# Side-chain swaps in a minibinder against a DNA repair methyltransferase

The target is methylated-DNA--[protein]-cysteine S-methyltransferase from a candidate division WOR-3 bacterium.

Target sequence: MTDTTVTPAGAGWTEVLLDFGWVRVQHDRKLIRQVVLGGPVQGRSDPWMADLLHQVWYYGLNGLDLKFDLAGLSRFARRILAVCAQIRFGEVKTYGALAQAAGYPGAARAVGQVMAYNRFAIFFPCHRVVGADGRLGGFTGGTGLKRRLLELEGWQIEGRGVNARLLKSRNQVCRGR

Starting binder sequence: MKKIKEYSGVLNLLEYDDDTATLRAIRVQVFENEKGFILNIRGSKKELTKEFDRELTEEEYEEEMEKAKEILKK

A model of the two together, with the target as the first chain:
Amino acid sequence: MTDTTVTPAGAGWTEVLLDFGWVRVQHDRKLIRQVVLGGPVQGRSDPWMADLLHQVWYYGLNGLDLKFDLAGLSRFARRILAVCAQIRFGEVKTYGALAQAAGYPGAARAVGQVMAYNRFAIFFPCHRVVGADGRLGGFTGGTGLKRRLLELEGWQIEGRGVNARLLKSRNQVCRGR
Amino acid sequence: MKKIKEYSGVLNLLEYDDDTATLRAIRVQVFENEKGFILNIRGSKKELTKEFDRELTEEEYEEEMEKAKEILKK
Repeated sequence: MTDTTVTPAGAGWTEVLLDFGWVRVQHDRKLIRQVVLGGPVQGRSDPWMADLLHQVWYYGLNGLDLKFDLAGLSRFARRILAVCAQIRFGEVKTYGALAQAAGYPGAARAVGQVMAYNRFAIFFPCHRVVGADGRLGGFTGGTGLKRRLLELEGWQIEGRGVNARLLKSRNQVCRGR
Repeated sequence: MKKIKEYSGVLNLLEYDDDTATLRAIRVQVFENEKGFILNIRGSKKELTKEFDRELTEEEYEEEMEKAKEILKK
């Protein structure tokens, strides 16, 4: 793991610790095939990919391009991910609003399933998608981690577990950015 | 009316190529100065700046963002 050559490993996993917890990324060179929240499992970290993930998480893409393997995703899921990617830090969208923005009005439940099985969490910020009444809803990393991510982005959240929800008014958000 | 900070930030664009996609960031800055309201949009290799006599509405902001996305594509 101390190789100073700056090239990504071939097919494999990279595990990195971020301020919210561990992330495991399956990749082939620069192509990201999936992101799994949690770990570590193998204790492996490709230095190039780990540095990339740190830079992206803490500083944004900042001129970098990330490539994702969307194989196996339906057209619907791909469109939902595209609009999900545009949700900014500190903002949220409801499942219904995301469905409408993607061109599928009325598909809020189906959007929820795409978000719950999002293979690219963090980079496609499904934690920023919530219910119309502010309930957090499902998340590939579990509701506790979704809460932590939203709190890191400045949201106030009342209740616990399945009862957790954002405050209803944007005016009640203490952090605008 | 919405304040300048609400529009500023990083917007991630997803561009498809078959079964892959590339995620790119653009940096958006909206601010007011003596000359009016400034919208600056910066991609990896291109930068756009537009000046307005008044603050943009949400609809106008969204239109400008769609225009910028088209211009910033390679």

All structures and changes in binding are computed predictions, not measurements.

## Round 1: L11F

If L11F is introduced, predicted binding is about that of the parent, the best design so far, which is retained. Leu11, on the binder's first strand, rests against target Gln86, whereas phenylalanine only grazes target Gln86 and Arg88. The larger ring apparently finds no useful extra surface.

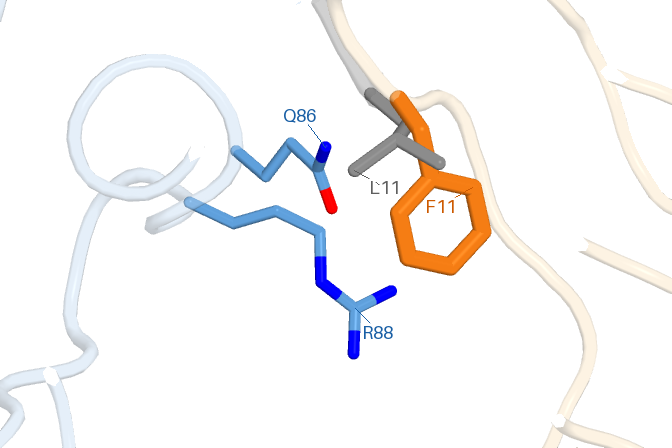
L11F beside target Gln86 and Arg88, with the old side chain gray, the new one orange and target residues blue. Throughout, dashed lines are the polar contacts of just the one model drawn; the description keeps to bonds found in a majority of the models.

## Round 2: A21R

The binder bearing A21R is predicted to stick less well than the parent and is dropped. Ala21, on the binder's second strand, forms a backbone hydrogen bond with target Phe68 and touches target Leu70. The variant cannot be placed reliably, but a long, charged side chain plausibly disturbs this close pairing.

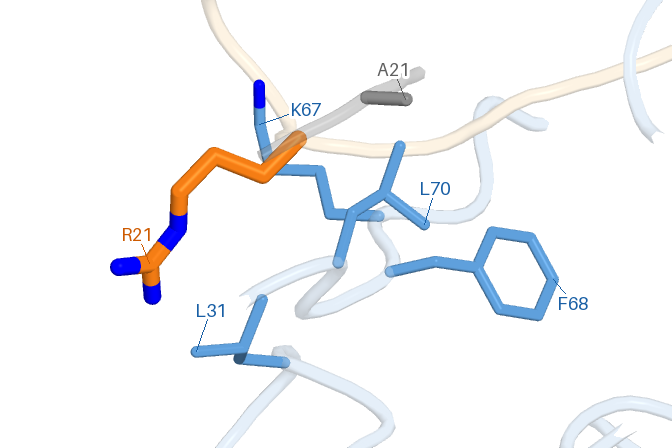
A21R overlaid on the parent's pose, near target Leu31, Lys67, Phe68 and Leu70.

## Round 3: N12Y

Incorporating N12Y is expected to reduce affinity sharply, so the parent stands. The binder's first-strand Asn12 brushes target Leu61, Ala85 and Gln86. With tyrosine, no dependable binding position emerges, perhaps because the ring needs more room than this site offers.

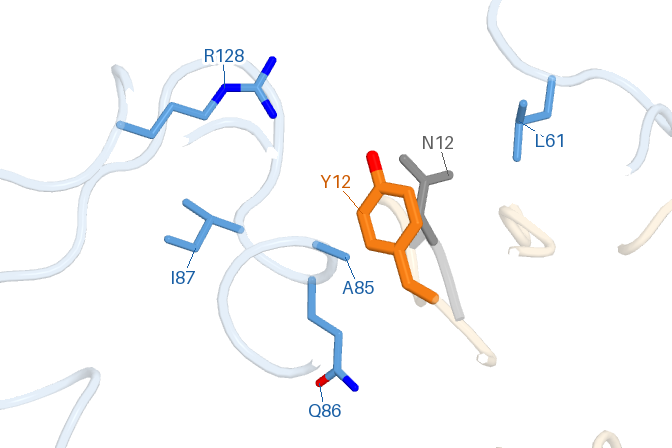
N12Y overlaid on the parent's pose, near target Leu61, Ala85 and Gln86.

## Round 4: T22V and L23F

If T22V and L23F are introduced, the predicted verdict is impairment, and neither is kept. On the binder's second strand, Thr22 meets target Asp65, while Leu23 nestles against target Leu61, Phe68 and Phe123 and pairs backbones with target Leu66. The variant's placement is uncertain. Either losing a hydroxyl beside an acid or crowding the hydrophobic patch could be responsible.

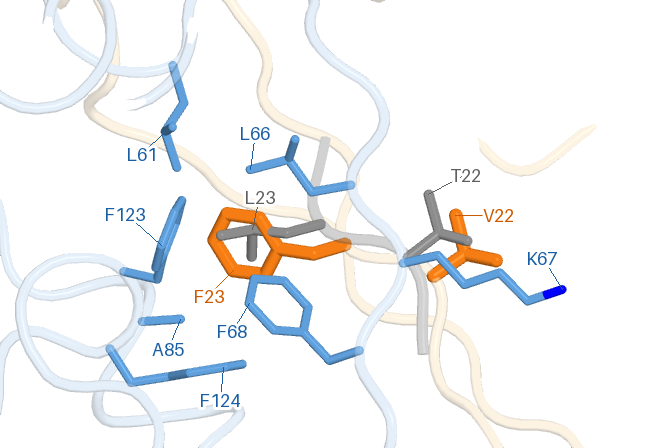
T22V and L23F, with target residues including Leu61, Leu66, Phe68 and Phe123.

## Round 5: S8E and N12Y

The binder bearing S8E and N12Y is predicted to stick far worse than the parent and is discarded. Binder Ser8, on the first strand, skims target Arg88 and Arg177, whose charges might welcome glutamate, yet no convincing complex results. Since N12Y alone was very damaging, it could account for the loss, leaving the effect of S8E unknown.

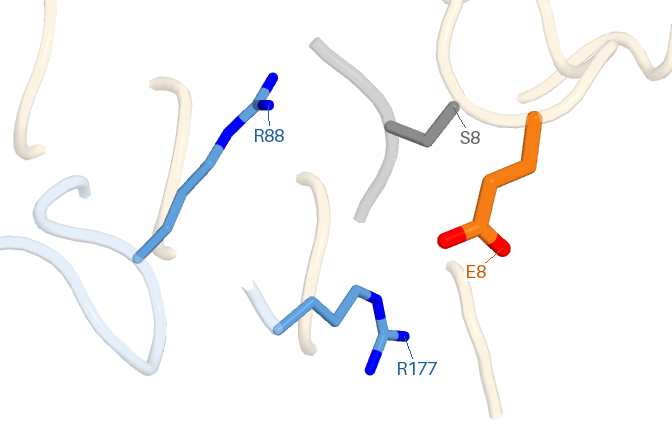
S8E overlaid on the parent's pose, beside target Arg88 and Arg177.

## Round 6: L13S

Incorporating L13S leaves predicted affinity essentially unaltered, and the parent stays. The binder's first-strand Leu13 scarcely reaches target Gln86, so there is probably little to lose when serine makes no lasting contact. Elsewhere, binder Tyr7 gains a hydrogen bond to target Arg88 and binder Ala25 meets target Gly63, without net benefit.

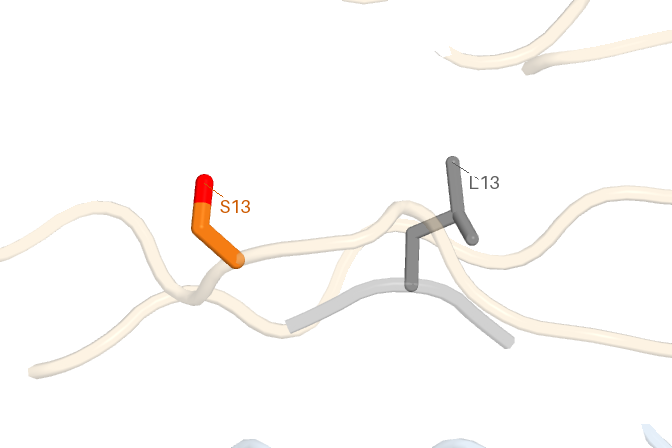
L13S, with the parent overlaid on the new pose and no target residue close enough to draw.

## Round 7: L23F

If L23F is introduced alone, modelled binding is impaired, so leucine remains. The binder's fit against target Leu61, Phe68 and Phe123 gives way to an uncertain placement. Hydrophobicity seems insufficient here, as a flat, rigid ring may not fit where branched leucine does. This swap could explain round 4 without any contribution from T22V.

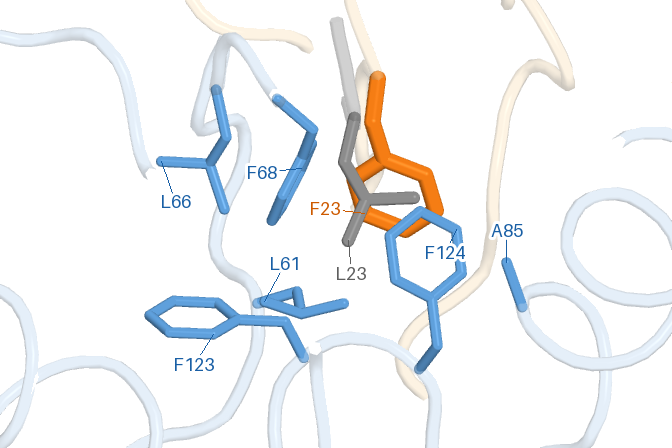
L23F among target Leu61, Leu66, Phe68, Ala85, Phe123 and Phe124.

## Round 8: A21E

The binder bearing A21E is expected to hold the target far more weakly than the parent and is rejected. Target Lys67 lies nearby as a possible charge partner, but the variant finds no reliable position. With both arginine and glutamate disfavored, the site beside target Phe68 and Leu70 probably prefers something small and uncharged.

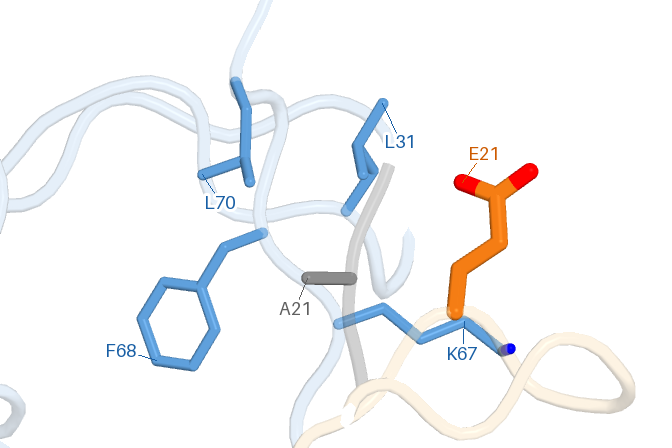
A21E overlaid on the parent's pose, near target Leu31, Lys67, Phe68 and Leu70.

## Round 9: L14M and L23S

Incorporating L14M and L23S reduces predicted affinity, and both are dropped. In the parent, first-strand Leu14 lies against target Ala82 and Phe124, and binder Leu23 covers the adjoining hydrophobic patch. The variant's contacts are unresolved. Small, polar serine would likely cover that patch poorly, although flexible methionine may share the blame.

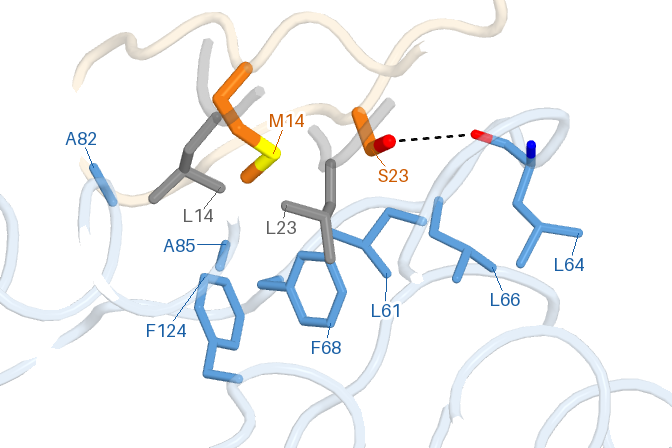
L14M and L23S, with target residues including Leu61, Phe68, Ala82 and Phe124.

## Round 10: S8H and N33T

If S8H and N33T are introduced, the predicted verdict is a large improvement, and this design becomes the parent. Where binder Ser8 made only glancing contacts, His8 lies against target Gly60 and Asn62. It hydrogen-bonds to the backbones of target Tyr59, Asn62 and Gly176, and to the Asn62 side chain. Histidine's longer reach and its ability to donate and accept hydrogen bonds seem suited to this region. Binder position 33, in a loop, has no persistent target contact before or after, making S8H the likelier cause, though neither swap is tested alone.

Elsewhere, binder Leu13, Glu15 and Thr20 gain contacts with target Phe124, Arg78 and Leu31, respectively, suggesting that the binder has reseated. Binder Asp18 loses its backbone hydrogen bond to target Arg78, and binder Arg24 its salt bridge with target Asp65.

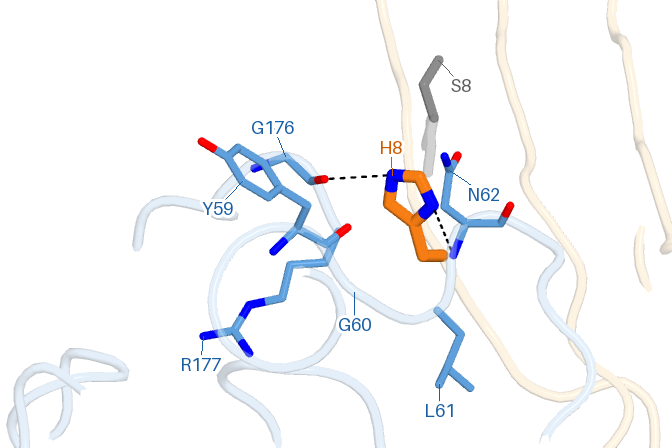
S8H, with the previous parent overlaid on the new pose, near target Tyr59, Gly60, Asn62 and Gly176.

## Round 11: E15G and A25V

The binder bearing E15G and A25V is predicted to stick less well than the new parent and is set aside. On the binder's first strand, glycine gives up Glu15's contact with target Arg78, although binder Tyr16 now engages target Arg78 and Arg79. On the second, valine keeps alanine's contacts with target Leu61, Gly63 and Asp65 and adds Leu64.

Meanwhile, binder His8 loses its hydrogen bond to the target Asn62 backbone, and binder Thr20 leaves target Leu31. Glycine may loosen the strand, or valine may nudge the binder aside; their effects cannot be separated.

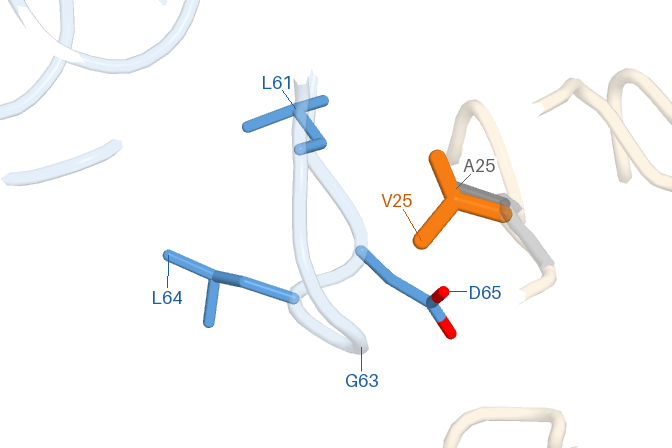
A25V beside target Leu61, Gly63, Leu64 and Asp65.

## Round 12: L23F

Incorporating L23F into this parent greatly reduces predicted affinity, and the swap is rejected. Binder Leu23 now contacts target Phe68, Ala85 and Phe124 while still pairing with target Leu66. Phenylalanine again leaves the complex ill-defined, consistent with a pocket that cannot accommodate the ring.

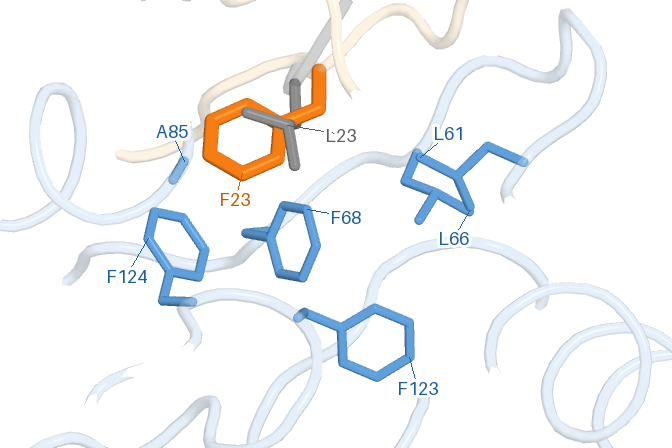
L23F with target residues including Leu66, Phe68, Ala85 and Phe124.

## Round 13: R24A

If R24A is introduced, computed binding is severely impaired, so arginine stays. The binder's second-strand Arg24 leans on target Asp65, which alanine hardly reaches. Binder His8 also loses its hydrogen bond to the target Asn62 backbone. Because the parent already lacks the salt bridge to target Asp65, lost side-chain packing is a more plausible explanation.

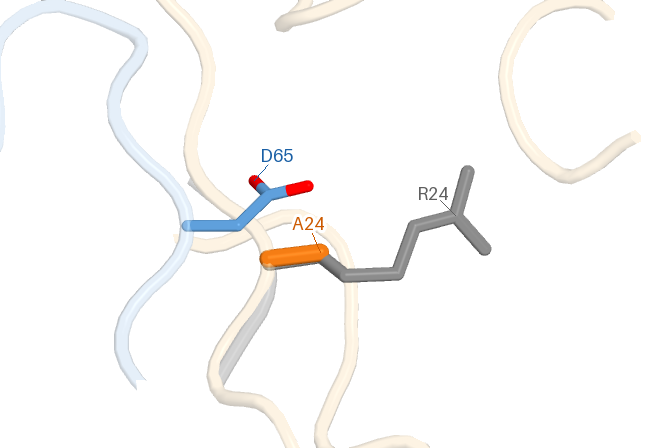
R24A beside target Asp65.

## Round 14: R24Q

The binder bearing R24Q is predicted to stick about as well as the parent, which is retained. Glutamine preserves the contact with target Asp65, suggesting that reach matters more than positive charge. Binder Leu11 gains a backbone hydrogen bond to target Gln86, and binder Leu23 and Ala25 meet target Leu61 and Leu64, respectively. Binder His8 loses the same bond as with R24A, so that loss alone is unlikely to explain alanine's penalty.

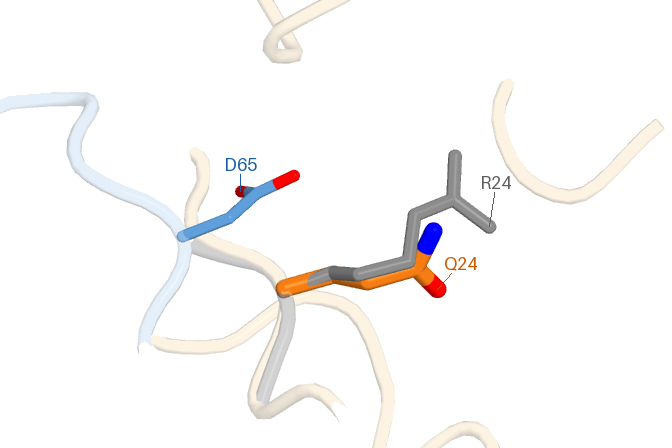
R24Q beside target Asp65.

## Round 15: L23I

Incorporating L23I is expected to cut affinity steeply, and the parent stands. Leucine's seat against target Phe68, Ala85 and Phe124 is replaced by no trustworthy arrangement. Isoleucine has the same size but branches closer to the backbone, which suggests that this pocket selects for shape.

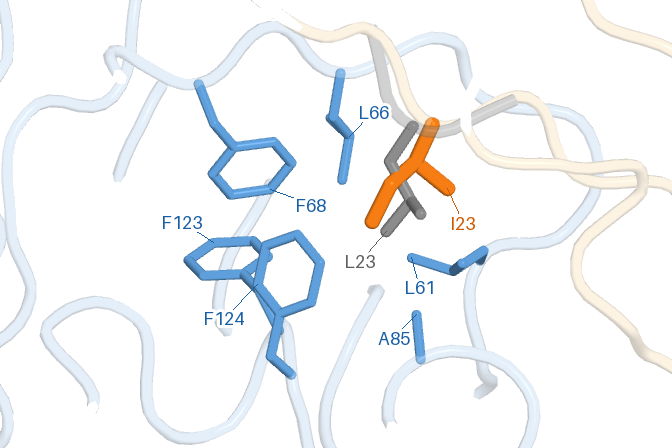
L23I with target residues including Leu66, Phe68, Ala85 and Phe124.

## Round 16: G9M

If G9M is introduced, predicted binding improves, and the swap is kept. The binder's first-strand Gly9 only brushes target Leu61, whereas methionine settles against target Arg88. Its flexible, nonpolar chain may cover arginine's hydrocarbon stem, and replacing glycine may also steady the strand.

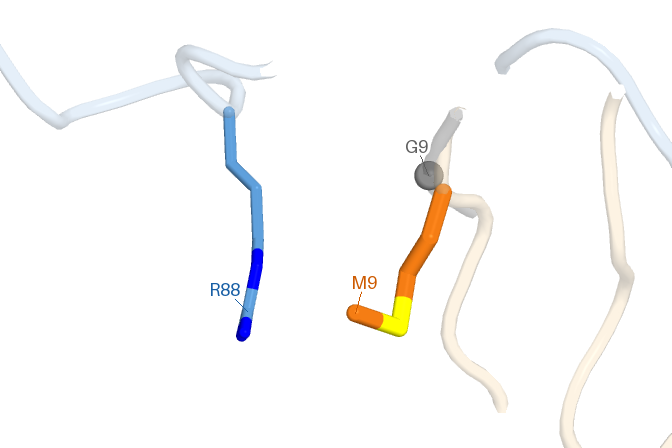
G9M beside target Arg88.

## The design with S8H, G9M and N33T

The best design carries these three swaps and is predicted, with a confidently modelled interface, to bind far better than the start.

Final sequence: MKKIKEYHMVLNLLEYDDDTATLRAIRVQVFETEKGFILNIRGSKKELTKEFDRELTEEEYEEEMEKAKEILKK

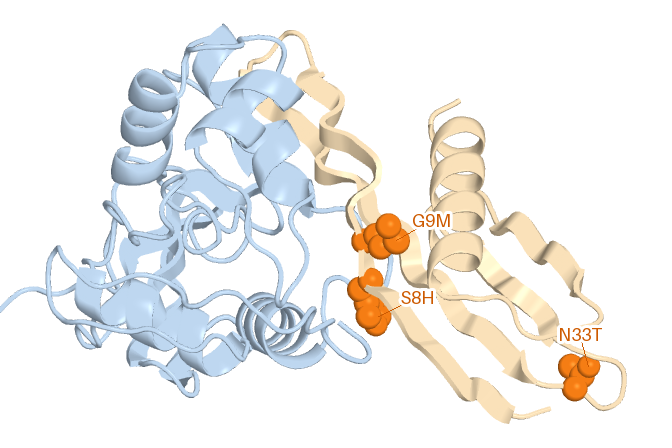
The final complex, with the target pale blue, the binder pale orange and the S8H, G9M and N33T side chains as orange spheres.

The predictions favor a binder whose Asp19, Ala21 and Leu23 pair backbones with target Leu70, Phe68 and Leu66. Along this binder strand, they prefer small alanine at 21, leucine at 23 against target Phe68 and Phe124, and a long polar residue at 24, arginine or glutamine, beside target Asp65.

On the binder's first strand, they favor histidine at 8, tested only alongside N33T, for hydrogen bonds around target Asn62, and methionine at 9 against target Arg88. In the final model, binder Val10 and Leu13 add nonpolar contacts, while binder Glu15 and Asp19 form salt bridges with target Arg78, as binder Glu62 does with target Arg88.

The predictions disfavor tyrosine at binder position 12, long charged residues at 21, phenylalanine or isoleucine at 23, and alanine at 24, as well as the pairs L14M with L23S and E15G with A25V.